# Shaping a minibinder against a cro/C1-type helix-turn-helix domain

A lone tyrosine stands out in the binding site of the target, an HTH cro/C1-type domain-containing protein. It shares a helix with a patch of alanines and leucines, and around that patch lie polar loops and several arginines. The binder is a helical miniprotein of 86 residues.

Target sequence: MRNRLRELRTERGWTQEELGNKLGVSRYAVLALETDKHDPSLDLAYRLSSVFRLPLEQIFDNPYWQE

Starting binder sequence: SEEEEEARRRELRRQFRSLEAFKAMKKKVVKELAKGSKDDYFIITSPLNMGEEEIEAGVEPEEEDDEETPQGMALAILADYALKNQ

Here is the predicted structure of the unmutated complex.
């Protein structure tokens, strides 16, 4: 799933490990998500939304969205 | 030292490029992931499986330290785990 995780994380000056600590996952889970190796669970996606204080759609691209 | 530890991580990555060594360590890591967060388990096992497929297919990474490829990420995960548990 295309996402802006790396951009959003680096804008805040967080390392992958720091973001992982905020989410309760390892830095490797963060790396895998950032590089599109796996999709997050819905629960994890909402935790990301809370941590970044952004709507989910501003973190992850919705491939089904039509303009 | 941090320099010696980094050299050991690179050596471990090279050792785990052997399919037999990779599979053995992957089994240990997956067993440990099953004890922790479900998010870690599902999200990390994917690159481990993809990395195994690349090694089996004879795919060679351009750089051993490139964590953005499936093989590179998988090797980094296995090396860190091995170093932590030695």
């Amino acid at each position: 799933m295309r996402n802006r995780l790396r951009e959003l994380r680096t804008e805040r000056g967080w390392t992958q490990e720091e973001l992982g600590n905020k989410l309760g996952v390892s830095r490797y889970a963060v790396l895998a998500l950032e590089t599109d190796k796996h999709d997050p669970s819905l629960d994890l996606a909402y935790r990301l939304s809370s941590v970044f204080r952004l709507p989910l759609e501003q973190i992850f691209d919705n491939p089904y969205w039509q303009e | 030292s941090e320099e010696e530890e980094e050299a050991r991580r690179r050596e471990l990555r090279r050792q785990f490029r052997s399919l037999e060594a990779f599979k053995a360590m992957k089994k240990k890591v997956v067993k440990e992931l099953a004890k922790g967060s479900k998010d870690d388990y599902f999200i990390i096992t994917s690159p481990l499986n993809m990395g195994e497929e690349e090694i089996e297919a004879g795919v060679e990474p351009e750089e051993e330290d490139d964590e953005e490829t499936p093989q590179g990420m998988a090797l980094a995960i296995l090396a860190d785990y091995a170093l932590k548990n030695q």

Every structure and outcome here comes from computation, and none from measurement. Each trial is compared with the parent, meaning the best design so far, which stays the same unless a substitution is carried forward.

## Around the tyrosine and the charged rim

Trial 1. What does Asp80Glu do in helix 4 of the binder?

Prediction: It is expected to hurt. Asp80 lies against target Tyr28 and hydrogen bonds to it, whereas the glutamate variant cannot be placed reliably on the target. The charge is unchanged, so the extra methylene may put the carboxylate out of position.

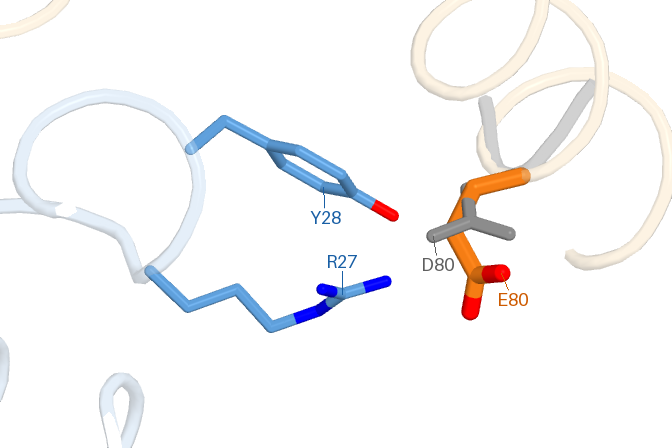
Binder Asp80Glu beside target Arg27 and Tyr28, with the old side chain in gray, the new one in orange and target residues in blue. These views use one predicted model apiece and draw its polar contacts as dashes; the text counts only contacts that most of the models share.

Trial 2. How does the binder fare with Asp39Ser in helix 3 and Glu68Tyr in a loop?

Prediction: The pair brings a large predicted loss. In the parent, Asp39 forms a salt bridge with target Arg47, hydrogen bonds to Ser41 and touches Leu44, though it sits near the target's like-charged Asp43. Binder Glu68 pairs with target Arg6, rests on Thr35 and makes a backbone hydrogen bond to Lys37. The variant has no dependable binding position. Removing acids that face arginines is a plausible cause, but the blame cannot be divided between the substitutions.

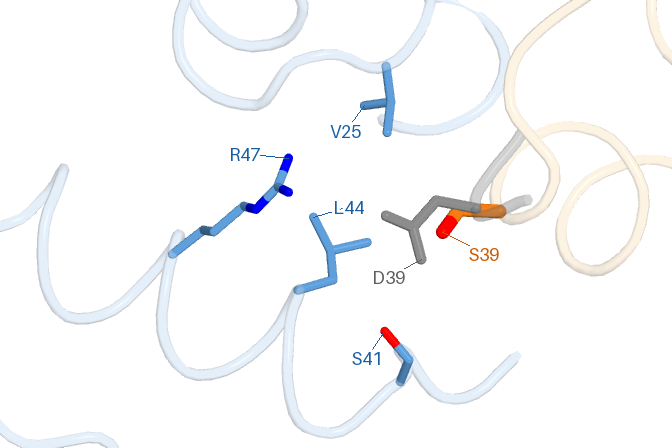
Binder Asp39Ser with target Val25, Ser41, Leu44 and Arg47.

Trial 3. What follows from Ser37Leu, in the binder loop before helix 3?

Prediction: A loss is predicted. Ser37 only grazes target Gly24 and Val25, yet with leucine the arrangement of the complex becomes uncertain. Such light contacts do not explain the result, though a small polar residue may suit the loop better.

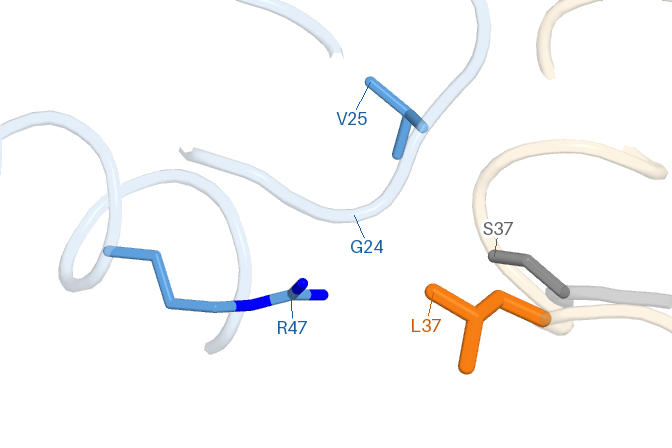
Binder Ser37Leu near target Gly24, Val25 and Arg47.

## The hydrophobic patch and its neighboring loops

Trial 4. What happens when binder helix 3 takes both Phe42Ala and Ile43Leu?

Prediction: Together they are expected to help, and both are carried forward. Phe42 makes a backbone hydrogen bond to target His38, while Ala42 has no lasting contact with the target. Leu43 keeps the isoleucine's packing against target Ala29 and Leu33 but lets go of His38. Binder Glu68, Pro70 and Met73 also lose their contacts with target Lys37. These losses do not explain the gain, and this trial alone cannot credit either substitution.

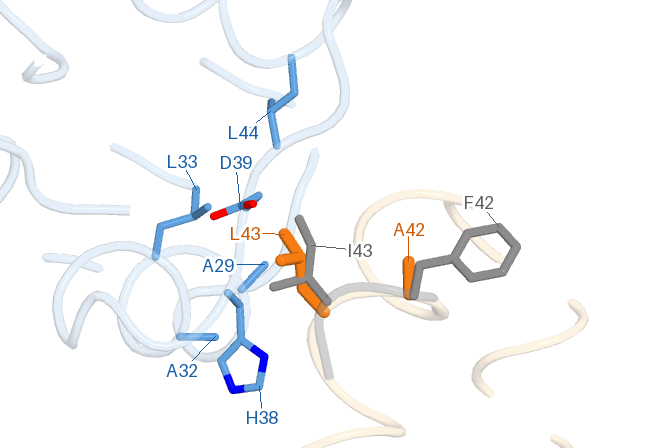
Binder Ile43Leu and Phe42Ala with target Ala29, Ala32, Leu33 and His38.

Trial 5. What is the effect of Met73Val in binder helix 4?

Prediction: The result is a predicted loss. Met73 lies across target Leu31 and Ala32, and valine keeps Leu31 but trades Ala32 for Thr35. A short, branched side chain probably follows this surface less well than flexible methionine.

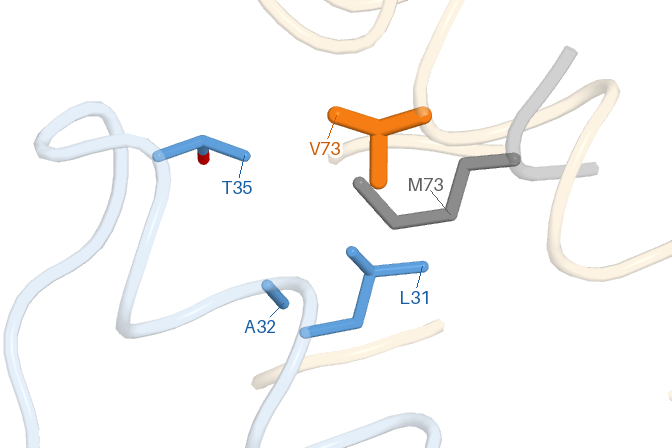
Binder Met73Val facing target Leu31, Ala32 and Thr35.

Trial 6. What if Leu43Ile restores the binder's isoleucine while Ala42 stays?

Prediction: Going back is expected to hurt. Ile43 adds target His38 to the leucine's contacts with Ala29 and Leu33. Binder Ala42 and Ser46 also pick up contacts with His38, and binder Glu68 regains its backbone hydrogen bond to target Lys37. With position 43 isolated, leucine is favored despite touching less of the target. Its greater ease in a helix is one possible reason.

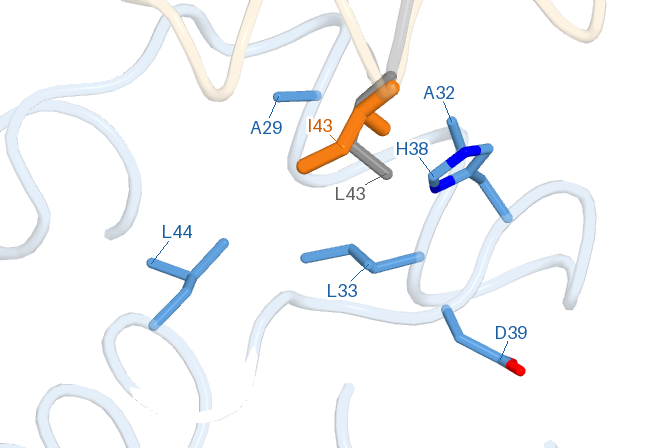
Binder Leu43Ile among target Ala29, Leu33, His38 and Leu44.

Trial 7. How does Asp40Tyr play out in binder helix 3?

Prediction: It gives a large predicted loss. Asp40 nestles against target Val25 and Ser26, hydrogen bonding to both the backbone and the side chain of the serine. With tyrosine, no convincing complex emerges. A compact carboxylate can accept these closely spaced hydrogen bonds, and a bulky phenol probably cannot.

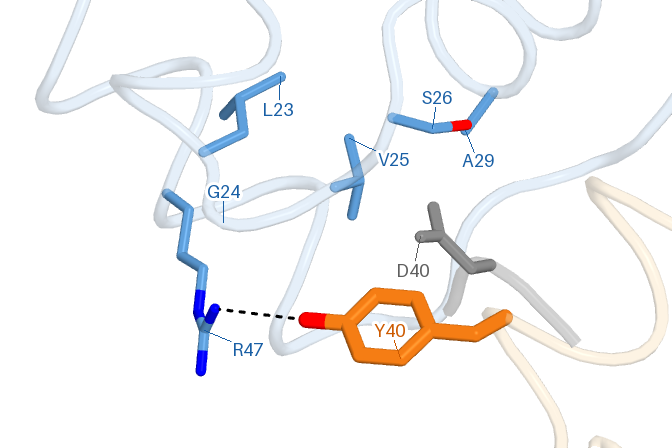
Binder Asp40Tyr beside target Gly24, Val25, Ser26 and Ala29.

Trial 8. What comes of pairing Met25Gln, in binder helix 2, with Leu43Ile?

Prediction: The combination is expected to hurt badly. Neither methionine nor glutamine at binder position 25 keeps contact with the target, and Ile43 again reaches target His38 as well as Ala29 and Leu33. The binder shifts on the target, and its Asp40 loses a hydrogen bond to target Ser26. Since Leu43Ile alone costs less, Met25Gln seems to add to the damage, perhaps by disturbing the binder's own packing.

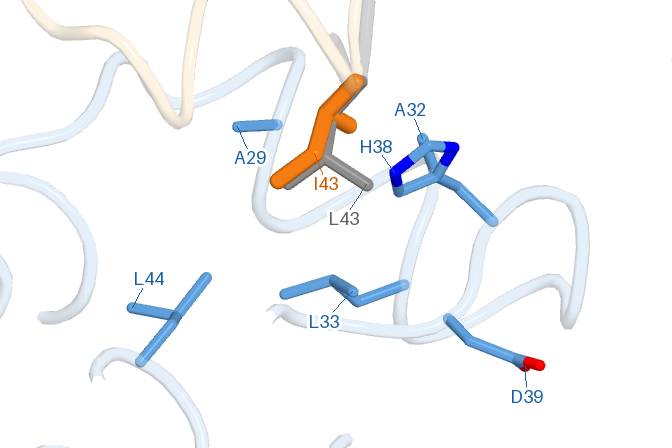
Binder Leu43Ile with target Ala29, Ala32, Leu33 and His38.

## The flanks of the patch

Trial 9. What does reversing a binder loop charge with Glu67Lys do?

Prediction: This is a predicted loss. Glu67 forms a salt bridge with target Arg27 and leans on Leu31, whereas lysine merely brushes target Thr35. Binder Arg9 also ends up near target Arg27, so an attraction appears to give way to repulsion.

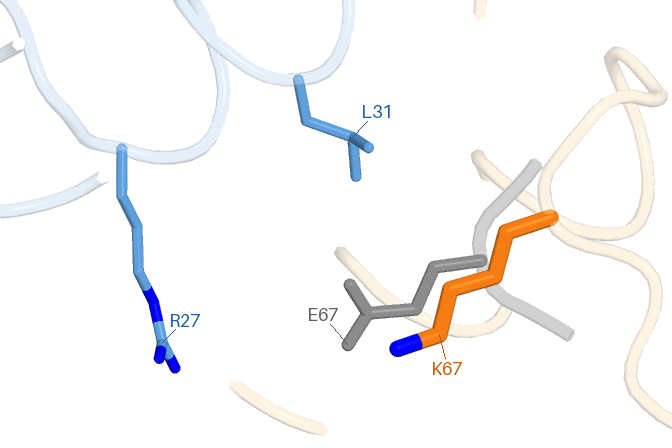
Binder Glu67Lys near target Arg27 and Leu31.

Trial 10. How does binder helix 3 respond to Pro47Ala?

Prediction: A large gain is predicted, and the variant becomes the parent. Proline and alanine alike make only glancing contact with target His38. The new contacts arise elsewhere, as binder Met50 settles against target Lys37 and His38, and binder Pro70 returns to Lys37. Proline lacks the amide hydrogen that a helix uses for bonding, so alanine may let helix 3 take a more regular shape and bring Met50 to the target.

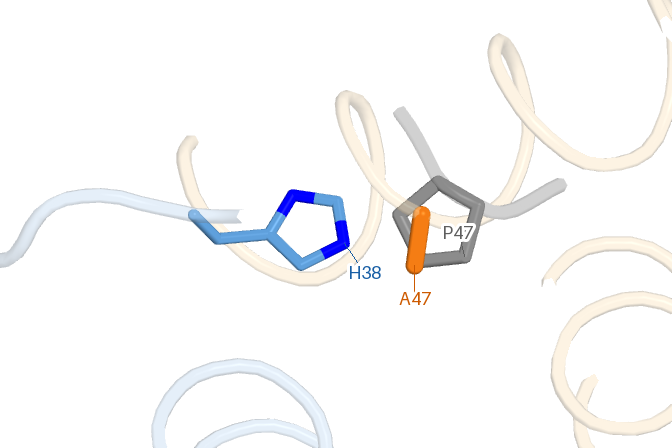
Binder Pro47Ala next to target His38.

Trial 11. What do Asp39Phe and Ile77Phe, in binder helices 3 and 4, do together?

Prediction: They are expected to hurt. Phe39 meets target Ala29, Leu33 and Leu44, but gives up the aspartate's salt bridge to Arg47 and hydrogen bond to Ser41. Phe77 rests on target Tyr28, as isoleucine does. The binder changes position: its Leu43 leaves target Leu33 for Tyr28, Ala32 and His38, its Ile44 loses target Tyr28, and its Ser46 loses a hydrogen bond to target His38. Nonpolar bulk may be a poor replacement for polar anchoring, although neither substitution is tested alone.

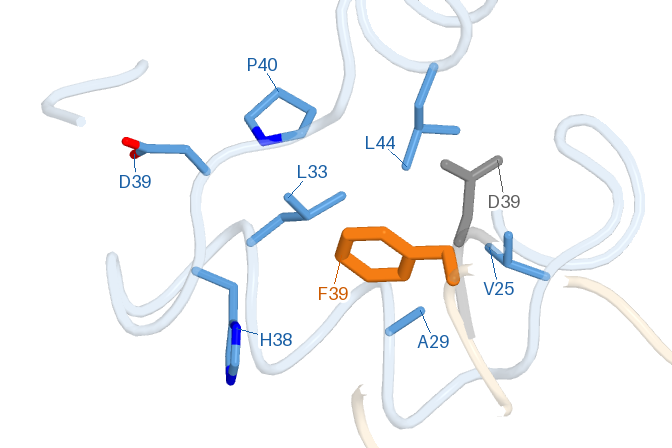
Binder Asp39Phe among target Val25, Ala29, Leu33 and Leu44.

## Helix 1 and the binding face

Trial 12. What about Glu5Arg in binder helix 1?

Prediction: Binding is expected to stay about the same, and the parent is retained. Neither residue makes sustained contact with the target, which probably explains why this charge reversal matters so little.

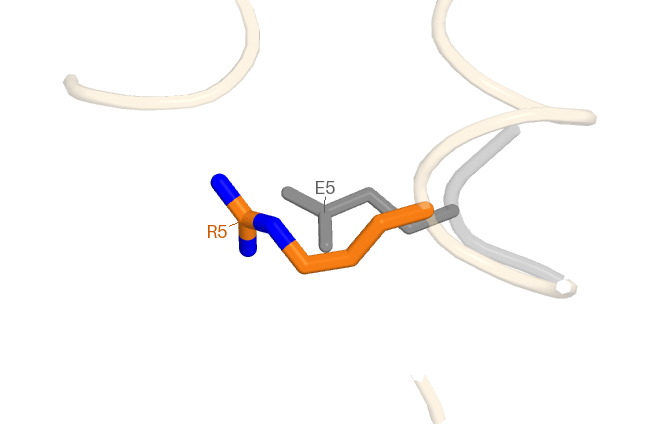
Binder Glu5Arg, with no target residue near enough to be drawn.

Trial 13. What happens with Met73Trp in binder helix 4?

Prediction: The predicted loss is large. In this parent Met73 touches target Leu31, Ala32 and Thr35, and tryptophan touches the same residues. Binder Asp80 recovers a hydrogen bond to target Tyr28 that the parent lacks, but binder Glu67 loses its salt bridge to target Arg27. The rigid ring may displace its neighbors. Taken with the valine result, this suggests that the position needs both reach and flexibility.

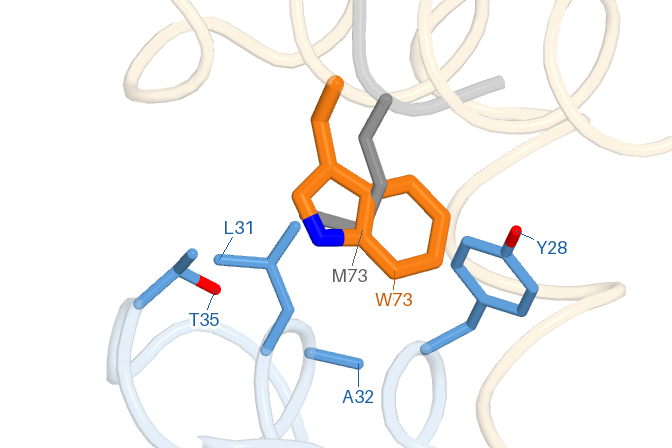
Binder Met73Trp facing target Tyr28, Leu31, Ala32 and Thr35.

## The target loop leading to the tyrosine

Trial 14. How does Asp40Tyr fare now that the binder carries Ala47?

Prediction: Once more it is expected to hurt greatly. Asp40 still touches target Val25 and hydrogen bonds to the backbone and side chain of Ser26, and the tyrosine variant again lacks a well-defined placement. The preference for aspartate holds in both backgrounds, presumably because of those hydrogen bonds.

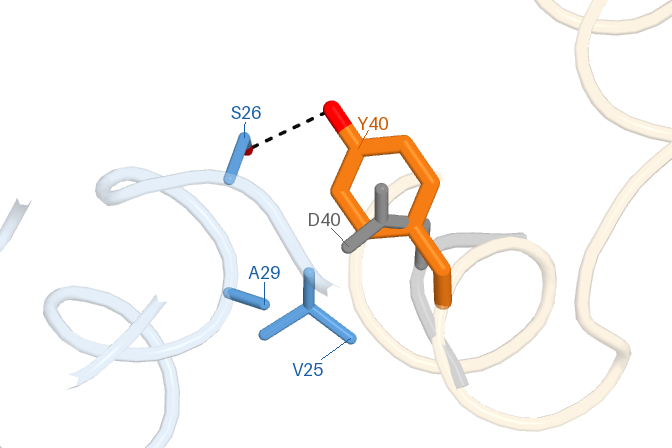
Binder Asp40Tyr with target Val25, Ser26 and Ala29.

Trial 15. What does Ile44Leu do in binder helix 3?

Prediction: It yields a predicted gain and is carried forward. In the parent, Ile44 touches only target Tyr28, while leucine lies against both Tyr28 and Ala29. Moving the branch one carbon away from the backbone probably improves the fit, and may also favor the helix.

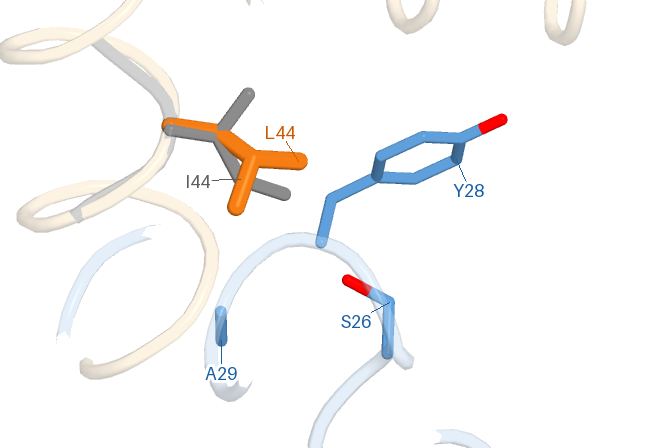
Binder Ile44Leu beside target Ser26, Tyr28 and Ala29.

Trial 16. What results from Ser37Trp in the binder loop together with Pro70Gln in helix 4?

Prediction: The pair is expected to hurt. Trp37 presses on target Gly24 and Val25, which serine only skims, and Gln70 touches target Lys37 just as proline does. The contacts offer no clear reason for the loss, and neither substitution can be singled out.

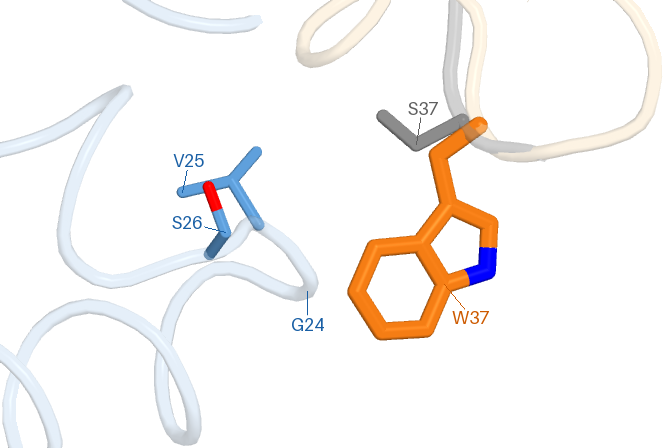
Binder Ser37Trp near target Gly24, Val25 and Ser26.

## The whole interface

The best design comes from trial 15 and carries Phe42Ala, Ile43Leu, Ile44Leu and Pro47Ala. It shows a large predicted gain over the start, and its interface is modelled with confidence.

Final binder sequence: SEEEEEARRRELRRQFRSLEAFKAMKKKVVKELAKGSKDDYALLTSALNMGEEEIEAGVEPEEEDDEETPQGMALAILADYALKNQ

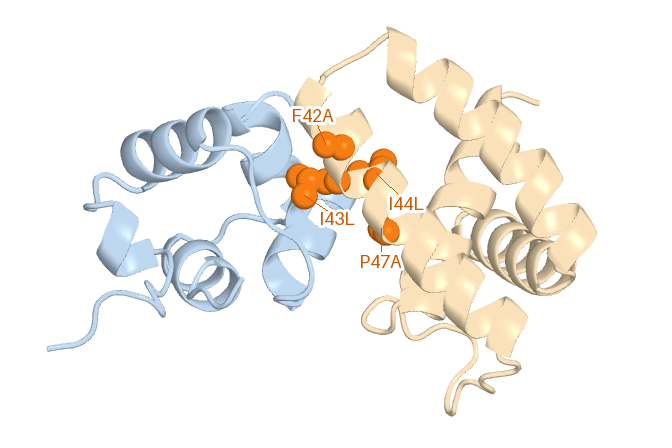
The final complex, with the target in pale blue, the binder in pale orange and side chains that differ from the start as orange spheres.

The predictions favor a center of aliphatic side chains surrounded by acids. Leucines at binder positions 43 and 44 cover target Tyr28, Ala29 and Leu33, while the binder's flexible Met73 spans target Leu31, Ala32 and Thr35. Binder Ile77 and Asp80 also lie against the tyrosine, with aspartate preferred to glutamate. Alanine is favored over proline at binder position 47, and with it Met50 and Pro70 reach the target loop that holds Lys37 and His38.

At the rim, the favored binder keeps Asp40 for hydrogen bonds to target Ser26, and sets Asp39, Glu67 and Glu68 opposite target Arg47, Arg27 and Arg6, respectively. The predictions argue against tyrosine at binder position 40, lysine at 67, valine or tryptophan at 73 and leucine at 37. Less directly, since the evidence comes from paired substitutions, they also favor keeping Met25 and the acids at 39 and 68. Extra contact alone is a poor guide here: the predictions favor side chains that fit the patch while leaving its polar anchors in place.